The binder covered a surface of harbor seal (Phoca vitulina) leptin made up of an exposed loop and the helices beside it, where hydrophobic side chains lay among polar groups and arginines. The binder was an antibody Fv, and its residues are numbered sequentially along each chain, as are the target's. No experiments were involved: all structures and binding effects were computational predictions.

Target sequence: VPIQRVQDDTKTLIKTIITRINDISPPQGVCSRPRVAGLDFIPRVQSVRTLSGMDQILATYQQILTSLQSRSVVQIANDLANLRALLRLLASAKSCPVPRARGSDTIKGLGNVLRASVHSAEVVALSRLKAALQDMLRQLDRNPGC

Starting design: VH: QVQLQESGPGLVKPSETLSLTCTVSGFNIQFYSHHWVRQAPGKGLEWLGVIYYYGDTSYNTPFTSRLTISVDTSKNQFSLKLSSVTAADTAVYYCARNDDFYLDHWGQGTLVTVSS VL: EIVLTQSPDFQSVTPKEKVTITCRASQSVDDYLHWYQQKPDQSPKLLIKHASTLHSGIPSRFSGSGSGTDFTLTINSLEAEDAATYYCQQSDSDTYTFGQGTKLEIK

Predicted structure:
């Protein structure tokens, strides 16, 4: 499979996920900033320049969304699994080195989800995931490393 | 209250390894990426590198062969090792926390002098 | 490597006046350009993030503008405490870079 087709499919899936996040977000006109206390375990947007780094960030979000046990995010968690598969295919097409262990580490602070409202955790996770996906779209056009 | 504090020897002999530790408090180090930045006397800021919260590192090109940044989450510390130092490595060394795409909190800085 | 060039290198200014400092990137950094203030013998402090967003706790006399390659930091009514060196910094690439700095002194 040509690398360009895999890259195009990856970008298309990212755009689809962003649309699904937008579809479940609260109306813009009544948005208040959610409380973020106790939610540091949800990744903030960070520079990522490698396919391995993208995969690790997405693994963290997949784990967070699955742990929320919310019907509104089940499809997004499944989409992240598919996105990670496309990133691995892209890495293979670039002859990236044999993968080191990329399993998600246990996220310290998952118990803190119970201290924060599930709604606040979901709002923050989706907002930060959307921003991370937008950055990944930009980086895919810049030929990311392994 | 978020705080970062550099520590380590202030004097290092040429050809040896400069080793610094940044101790953080007021937040959990594992959830942020962390940087080292230095400033030679009378000069501007020079970015050295980052350790991302997901474990990868990125180093400024001149330092890729000499620099190691690592983290110890159990101690809320991250560290810098710069091997084969010369007088040109004399500088104030800052650690900094990365939020979003910018450095929102910095340590006080520690002067390291490379001299025989 | 993305090179950031600030102008001027040095400026001596009268209190209450408007000060403008520019930063030019060697290639587009979109809005991934941030400004820091460093007072003598102190560590840098974040002022402006993403070209134009004022960081929490920073006085409103500071503002930023620009995108792509040309950026401006403005101090609309200079105060004595604003004497410092100002740095722009880009985070668009995996190698962060700083401008060479602009030293601001009070007449």
């Amino acid at each position: 499979v040509p690398i360009q087709r895999v890259q195009d499919d990856t970008k298309t899936l990212i755009k689809t996920i962003i649309t699904r996040i937008n579809d479940i977000s609260p109306p813009q006109g009544v948005c208040s900033r959610p409380r973020v206390a106790g939610l540091d375990f949800i990744p903030r947007v960070q520079s990522v320049r490698t396919l391995s780094g993208m995969d690790q960030i997405l693994a963290t979000y997949q784990q967070i969304l699955t742990s929320l046990q919310s019907r509104s995010v089940v499809q997004i968690a499944n989409d992240l699994a598919n996105l990670r598969a496309l990133l691995r295919l892209l890495a293979s097409a670039k002859s990236c080195p044999v993968p080191r262990a990329r399993g998600s580490d246990t996220i310290k602070g998952l118990g803190n989800v119970l201290r924060a409202s599930v709604h606040s955790a979901e709002v923050v996770a989706l907002s930060r995931l959307k921003a991370a996906l937008q950055d990944m779209l930009r980086q895919l056009d810049r030929n990311p490393g392994c | 209250q978020v705080q970062l504090q550099e520590s380590g020897p202030g004097l290092v002999k040429p050809s040896e390894t400069l080793s610094l530790t940044c101790t953080v408090s007021g937040f959990n180090i594992q959830f942020y990426s962390h940087h080292w930045v230095r400033q030679a006397p009378g000069k501007g800021l020079e970015w050295l590198g980052v350790i991302y919260y997901y474990g990868d590192t990125s180093y400024n090109t001149p330092f890729t062969s000499r620099l190691t940044i690592s983290v110890d989450t159990s101690k809320n510390q991250f560290s810098l090792k710069l091997s084969s130092v010369t007088a040109a490595d004399t500088a104030v060394y800052y650690c900094a926390r990365n939020d979003d795409f910018y450095l929102d909190h910095w340590g006080q800085g520690t002067l390291v002098t490379v001299s025989s | 490597e993305i090179v950031l060039t600030q102008s001027p290198d040095f400026q001596s200014v009268t209190p209450k006046e408007k000060v403008t400092i520019t930063c030019r990137a060697s290639q587009s950094v979109d809005d991934y350009l941030h400004w820091y203030q460093q007072k003598p013998d102190q560590s840098p402090k974040l002022l402006i993030k993403h070209a134009s967003t004022l960081h929490s706790g920073i006085p409103s006399r500071f503002s930023g503008s620009g995108s792509g390659t040309d950026f401006t930091l403005t101090i609309n009514s200079l105060e004595a405490e604003d004497a410092a060196t100002y740095y722009c910094q880009q985070s668009d690439s995996d190698t962060y870079t700083f401008g060479q700095g602009t030293k601001l002194e009070i007449k």

Each trial applied replacements to the parent sequence, meaning the best design up to that point.

## Trial 1: CDR-H1 and CDR-H3

With heavy-chain Y32H+D99W installed, the Fv was predicted to be a far inferior binder. Tyr32 had packed against and hydrogen-bonded to target Asp40 and Arg44, while Asp99 had formed a salt bridge with that arginine. The variant could not be placed reliably, so weakened recognition of Arg44 was only an inference. The starting design remained the parent sequence.

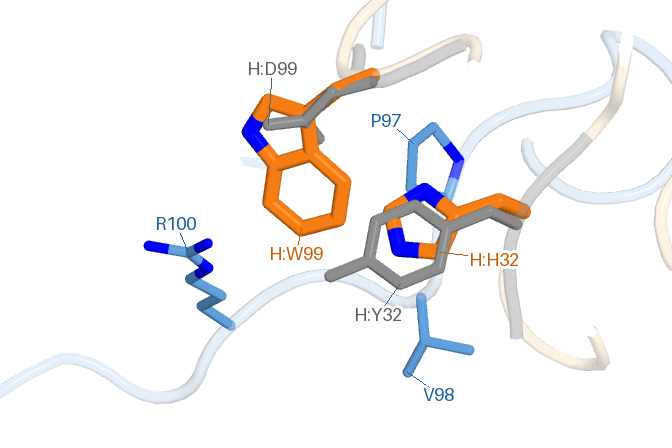
Heavy-chain Y32H+D99W is shown with target Pro97, Val98 and Arg100, the old binder overlaid on the new pose (old side chains gray, new ones orange, target residues blue). Throughout, dashed lines are the polar contacts of just the one model drawn; the text goes by what most predictions agree on, which may be fewer bonds.

## Trial 2: CDR-H1 and CDR-H2

As for heavy-chain Y32F+Y53G, predicted binding ended up much worse, and the pair was discarded. Phenylalanine lacked the hydroxyl of Tyr32, which had hydrogen-bonded to target Asp40 and Arg44. Glycine removed a ring that had rested on target Pro43, Gln46 and Ile57. Either loss could have accounted for the uncertain pose.

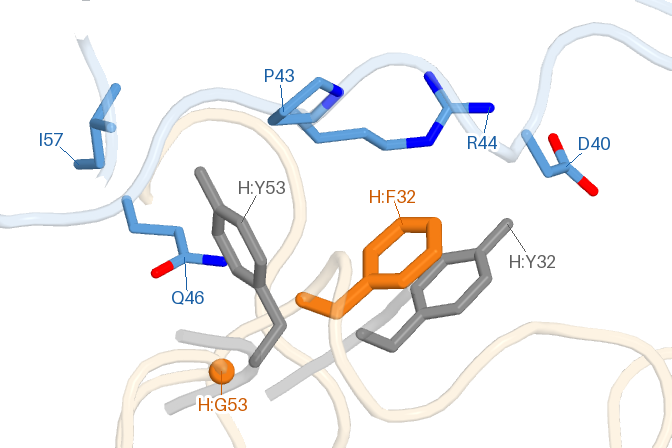
Heavy-chain Y32F+Y53G is shown with target Asp40, Pro43, Arg44, Gln46 and Ile57.

## Trial 3: CDR-H3 and CDR-L3

The heavy-chain D100L + light-chain S91Q change severely hurt computed binding and was dropped. Asp100 had only grazed target Arg44, Val45 and Gln46, as Ser91 had target Ser47 and Arg49. These marginal contacts did not explain the loss, and no dependable new pose emerged.

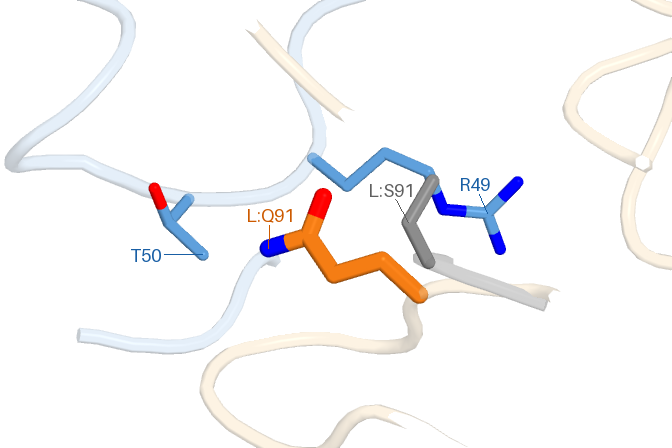
Light-chain S91Q is shown with target Arg49 and Thr50, the old binder overlaid on the new pose.

## Trial 4: CDR-H1 and CDR-H3

With heavy-chain F31Y+D100T, the modelled binder proved far inferior and was set aside. Phe31 had lain against target Asp40 and Phe41, and Asp100 at the edge of the same target loop. The new contacts were unresolved, although a second setback involving Asp100 suggested that it mattered more than its light contact implied.

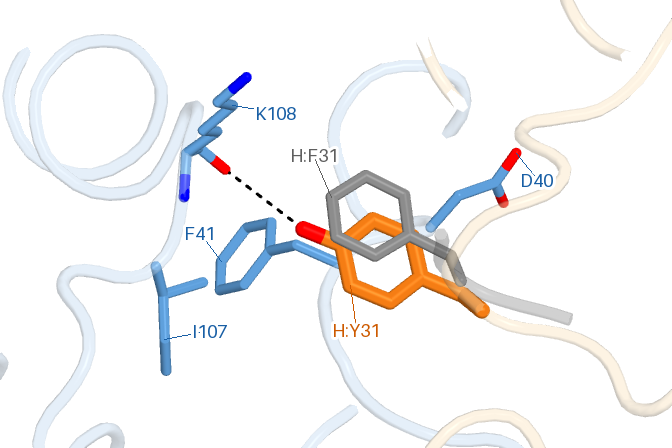
Heavy-chain F31Y is shown with target Asp40, Phe41, Ile107 and Lys108.

## Trial 5: CDR-H2

As for heavy-chain Y53I+D56T, the Fv was expected to bind much worse, and the parent sequence stood. Isoleucine replaced the flat ring on target Pro43, Gln46 and Ile57 with a branched side chain, while threonine could not preserve the salt bridge from Asp56 to target Arg100. Either shape or charge may have unsettled the pose.

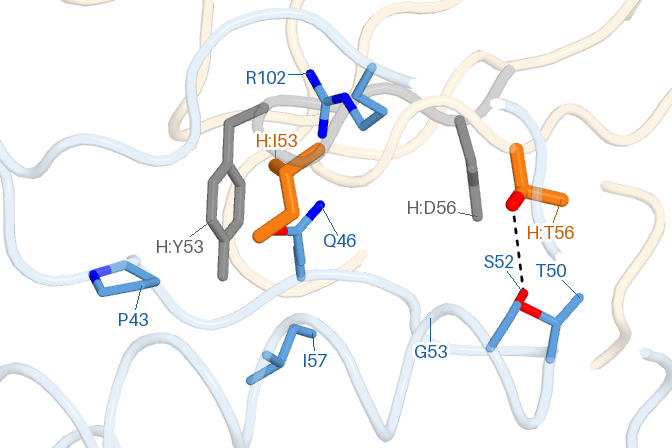
Heavy-chain Y53I+D56T is shown with target Pro43, Gln46, Thr50, Ser52 and Ile57.

## Trial 6: CDR-L3

The light-chain D92W+S93D change greatly hurt predicted binding and was rejected. Asp92 had formed salt bridges with target Arg138 and Arg142, and Ser93 a backbone hydrogen bond to target Arg49. No reliable pose remained, suggesting that an acid one position along could not compensate for a bulky, neutral residue at 92.

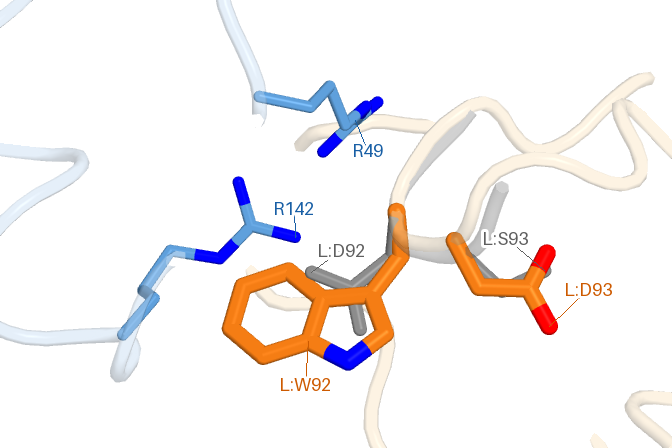
Light-chain D92W+S93D is shown with target Arg49 and Arg142, the old binder overlaid on the new pose.

## Trial 7: CDR-H2 and CDR-H3

With heavy-chain Y53G+L103F installed, the binder was computed to be far inferior and was not kept. Glycine again removed the ring covering target Pro43, Gln46 and Ile57. Leu103 had made no persistent target contact, so any part it played in the poorly defined complex was probably indirect.

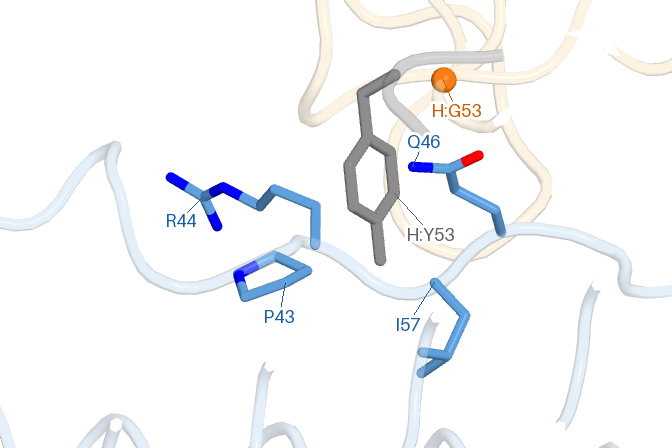
Heavy-chain Y53G is shown with target Pro43, Arg44, Gln46 and Ile57.

## Trial 8: CDR-H2 and CDR-H3

As for heavy-chain D56E+N98E, modelled binding ended up much worse, leaving the parent sequence unchanged. Asp56 had paired with target Arg100, and Asn98 had brushed target Gln46. The longer side chains or added charge may have fitted this particular background poorly, but the pose was too uncertain to tell.

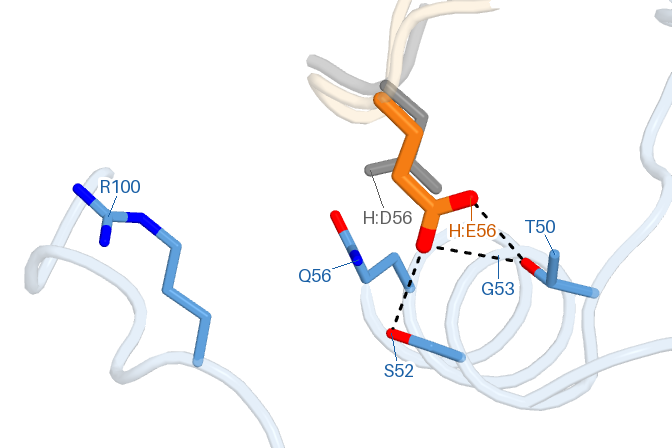
Heavy-chain D56E is shown with target Thr50, Ser52, Gly53, Gln56 and Arg100.

## Trial 9: CDR-H2 and CDR-L3

The heavy-chain Y53N + light-chain D92Y change sharply hurt predicted binding and was discarded. Asparagine offered little nonpolar surface for target Pro43 and Ile57, and tyrosine lacked the charge that had engaged target Arg138 and Arg142. Either could have explained why the Fv found no settled position.

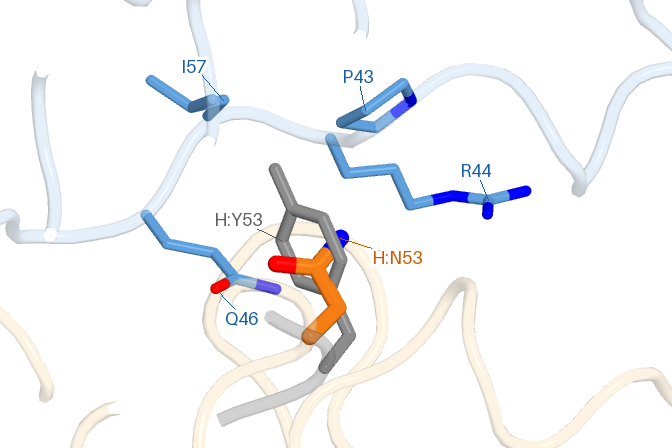
Heavy-chain Y53N is shown with target Pro43, Arg44, Gln46 and Ile57.

## Trial 10: CDR-H1 and CDR-H2

With heavy-chain Q30D+Y54G, the binder was predicted to be far inferior and was dropped. Gln30 had scarcely reached target Lys108, whereas Tyr54 had covered target Val48, Gly53, Gln56 and Ile57 and hydrogen-bonded to the Ser47 backbone. Losing this tyrosine seemed the likelier cause, though the new contacts could not be established.

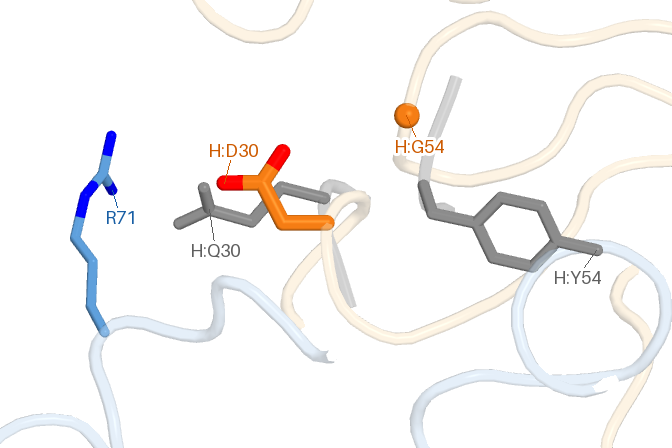
Heavy-chain Q30D+Y54G is shown with target Arg71, the old binder overlaid on the new pose.

## Trial 11: CDR-H1 and CDR-H3

As for heavy-chain F31Y+F101M, the Fv was predicted to bind better and became the parent sequence. Both positions kept their partners: Tyr31 lay on target Asp40 and Phe41, and Met101 on target Val45, Gln46 and Ser47.

Elsewhere, heavy-chain Tyr52 gained packing against target Gln46, heavy-chain Asn98 hydrogen-bonded to that glutamine, and heavy-chain Asp100 bonded to the target Val45 backbone. Light-chain Ser93 lost its backbone bond to target Arg49. Flexible methionine may have let its neighbors settle closer, but neither replacement was tested alone.

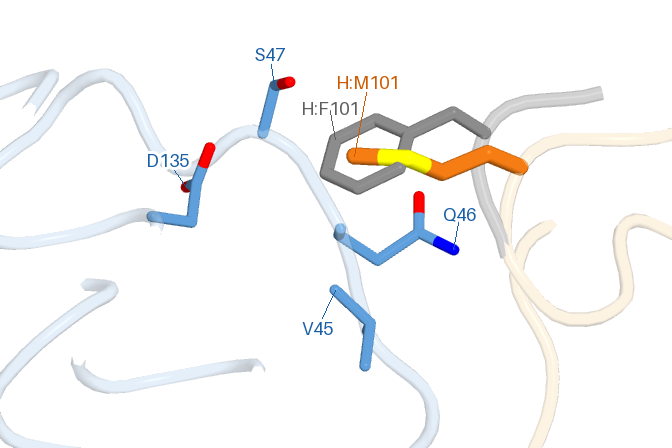
Heavy-chain F101M is shown with target Val45, Gln46, Ser47 and Asp135.

## Trial 12: CDR-H2 and CDR-H3

The heavy-chain D56E+N98E change helped computed binding this time and was carried forward. In this parent sequence, Asp56 had hydrogen-bonded to target Thr50; the longer Glu56 reached target Ser52 instead. Glu98 gave up the bond to target Gln46 and only skimmed the loop. Heavy-chain Tyr53 gained packing against target Thr60 but lost a bond to the target Arg44 backbone, and heavy-chain Tyr52 no longer rested on target Gln46.

These exchanges did not clearly explain the gain. The contrast with trial 8 did show that the pair's effect depended on the replacements already made at heavy-chain positions 31 and 101.

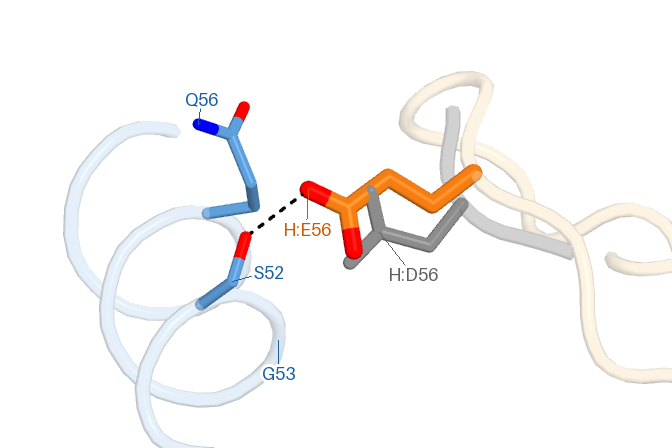
Heavy-chain D56E is shown with target Ser52, Gly53 and Gln56, the old binder overlaid on the new pose.

## Trial 13: CDR-H1 and CDR-H3

With heavy-chain Y31F+D100K installed, the modelled binder proved far inferior and was rejected. Tyr31 had rested on target Asp40 and Phe41, as phenylalanine once did. Asp100 had lain against target Arg44 and bonded to the Val45 backbone. Repulsion between lysine and that arginine was plausible, but there was no trustworthy pose, and the reversion may also have contributed.

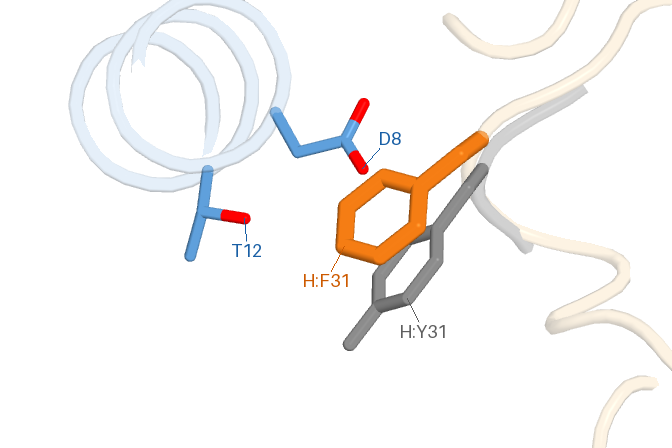
Heavy-chain Y31F is shown with target Asp8 and Thr12, the old binder overlaid on the new pose.

## Trial 14: CDR-H2 and CDR-H3

As for heavy-chain Y53M+M101Y, predicted binding ended up better, and both replacements entered the parent sequence. Met53 kept target Pro43 and Gln46 as partners and exchanged Thr60 for Ile57. Its long, unbranched side chain may have suited this patch better than glycine, isoleucine or asparagine had. Whereas Met101 had covered target Val45, Gln46 and Ser47, Tyr101 lay against target Ser47, Arg49 and Asp135 and hydrogen-bonded to Asp135, Gln139 and the Val48 backbone. An aromatic residue with a polar tip thus bridged the target's loop and helix.

The pose also shifted. Heavy-chain Tyr31 gained packing against target Pro43 and Thr60, and heavy-chain Tyr52 bonded to target Arg49. Heavy-chain Tyr32 left target Asp40, and heavy-chain Ser33 lost its bond to target Gln46. Neither replacement could be credited separately.

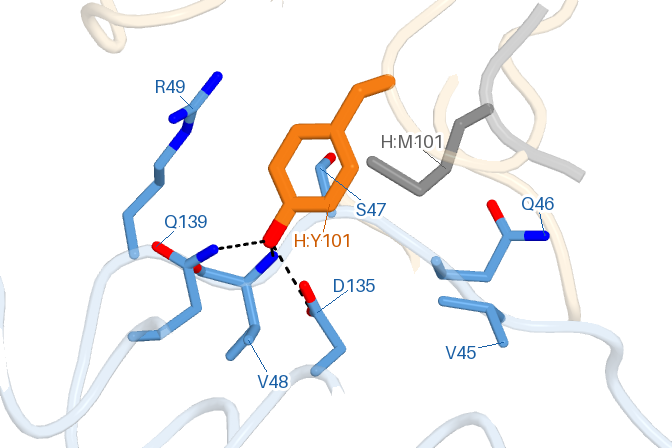
Heavy-chain M101Y is shown with target Val45 through Arg49, Asp135 and Gln139.

## Trial 15: CDR-H2 and CDR-L1

The heavy-chain E56Q + light-chain D31W change badly hurt predicted binding and was not retained. Glu56 had hydrogen-bonded to target Thr50 and Ser52, and Asp31 had formed a salt bridge with target Arg138. Because glutamine could still form hydrogen bonds, the lost salt bridge seemed the likelier cause, although the new pose was unreliable.

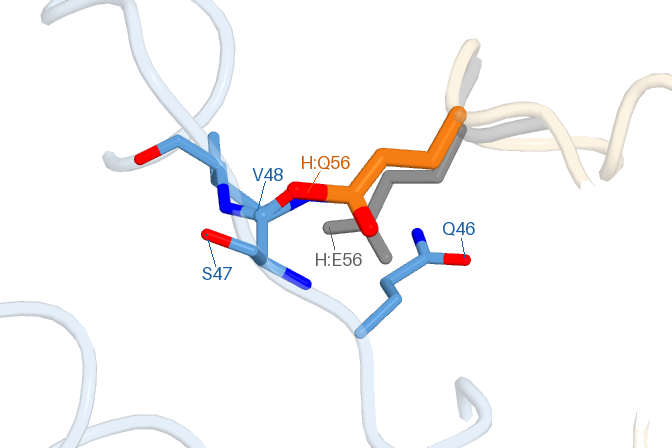
Heavy-chain E56Q is shown with target Gln46, Ser47 and Val48, the old binder overlaid on the new pose.

## The design and its interface

The best design came from trial 14. It carried heavy-chain F31Y+Y53M+D56E+N98E+F101Y and was predicted to bind far better than the starting design, with a confidently modelled interface.

Final design: VH: QVQLQESGPGLVKPSETLSLTCTVSGFNIQYYSHHWVRQAPGKGLEWLGVIYMYGETSYNTPFTSRLTISVDTSKNQFSLKLSSVTAADTAVYYCAREDDYYLDHWGQGTLVTVSS VL: EIVLTQSPDFQSVTPKEKVTITCRASQSVDDYLHWYQQKPDQSPKLLIKHASTLHSGIPSRFSGSGSGTDFTLTINSLEAEDAATYYCQQSDSDTYTFGQGTKLEIK

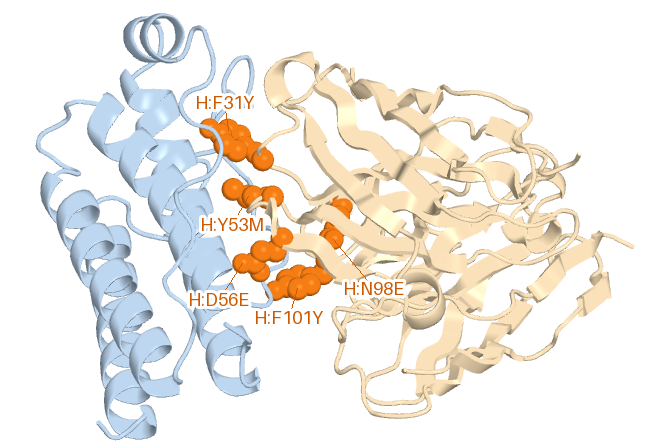
The whole final complex is shown with the target pale blue, the binder pale orange and side chains differing from the start as orange spheres.

The predictions favored large heavy-chain side chains over the target's loop and adjoining helices: Tyr31 on target Phe41 and Pro43, flexible Met53 on target Pro43 and Ile57, Tyr54 on target Val48 and Gly53, and Tyr101 reaching target Asp135 and Gln139. They also favored acids opposite arginines, with heavy-chain Asp99 facing target Arg44, light-chain Asp31 facing target Arg138, and light-chain Asp30 and Asp92 facing target Arg142. Heavy-chain Tyr52 and CDR-L3 hydrogen-bonded to target Arg49. Heavy-chain Glu56 and Glu98 bonded to serine and threonine on the target, but the pair helped only after earlier replacements.

The predictions disfavored designs with glycine at heavy-chain position 53 or 54, an aromatic in place of a salt-bridging aspartate, or any tested substitute for heavy-chain Asp100. Since every trial changed two residues, these preferences for individual positions remained inferences.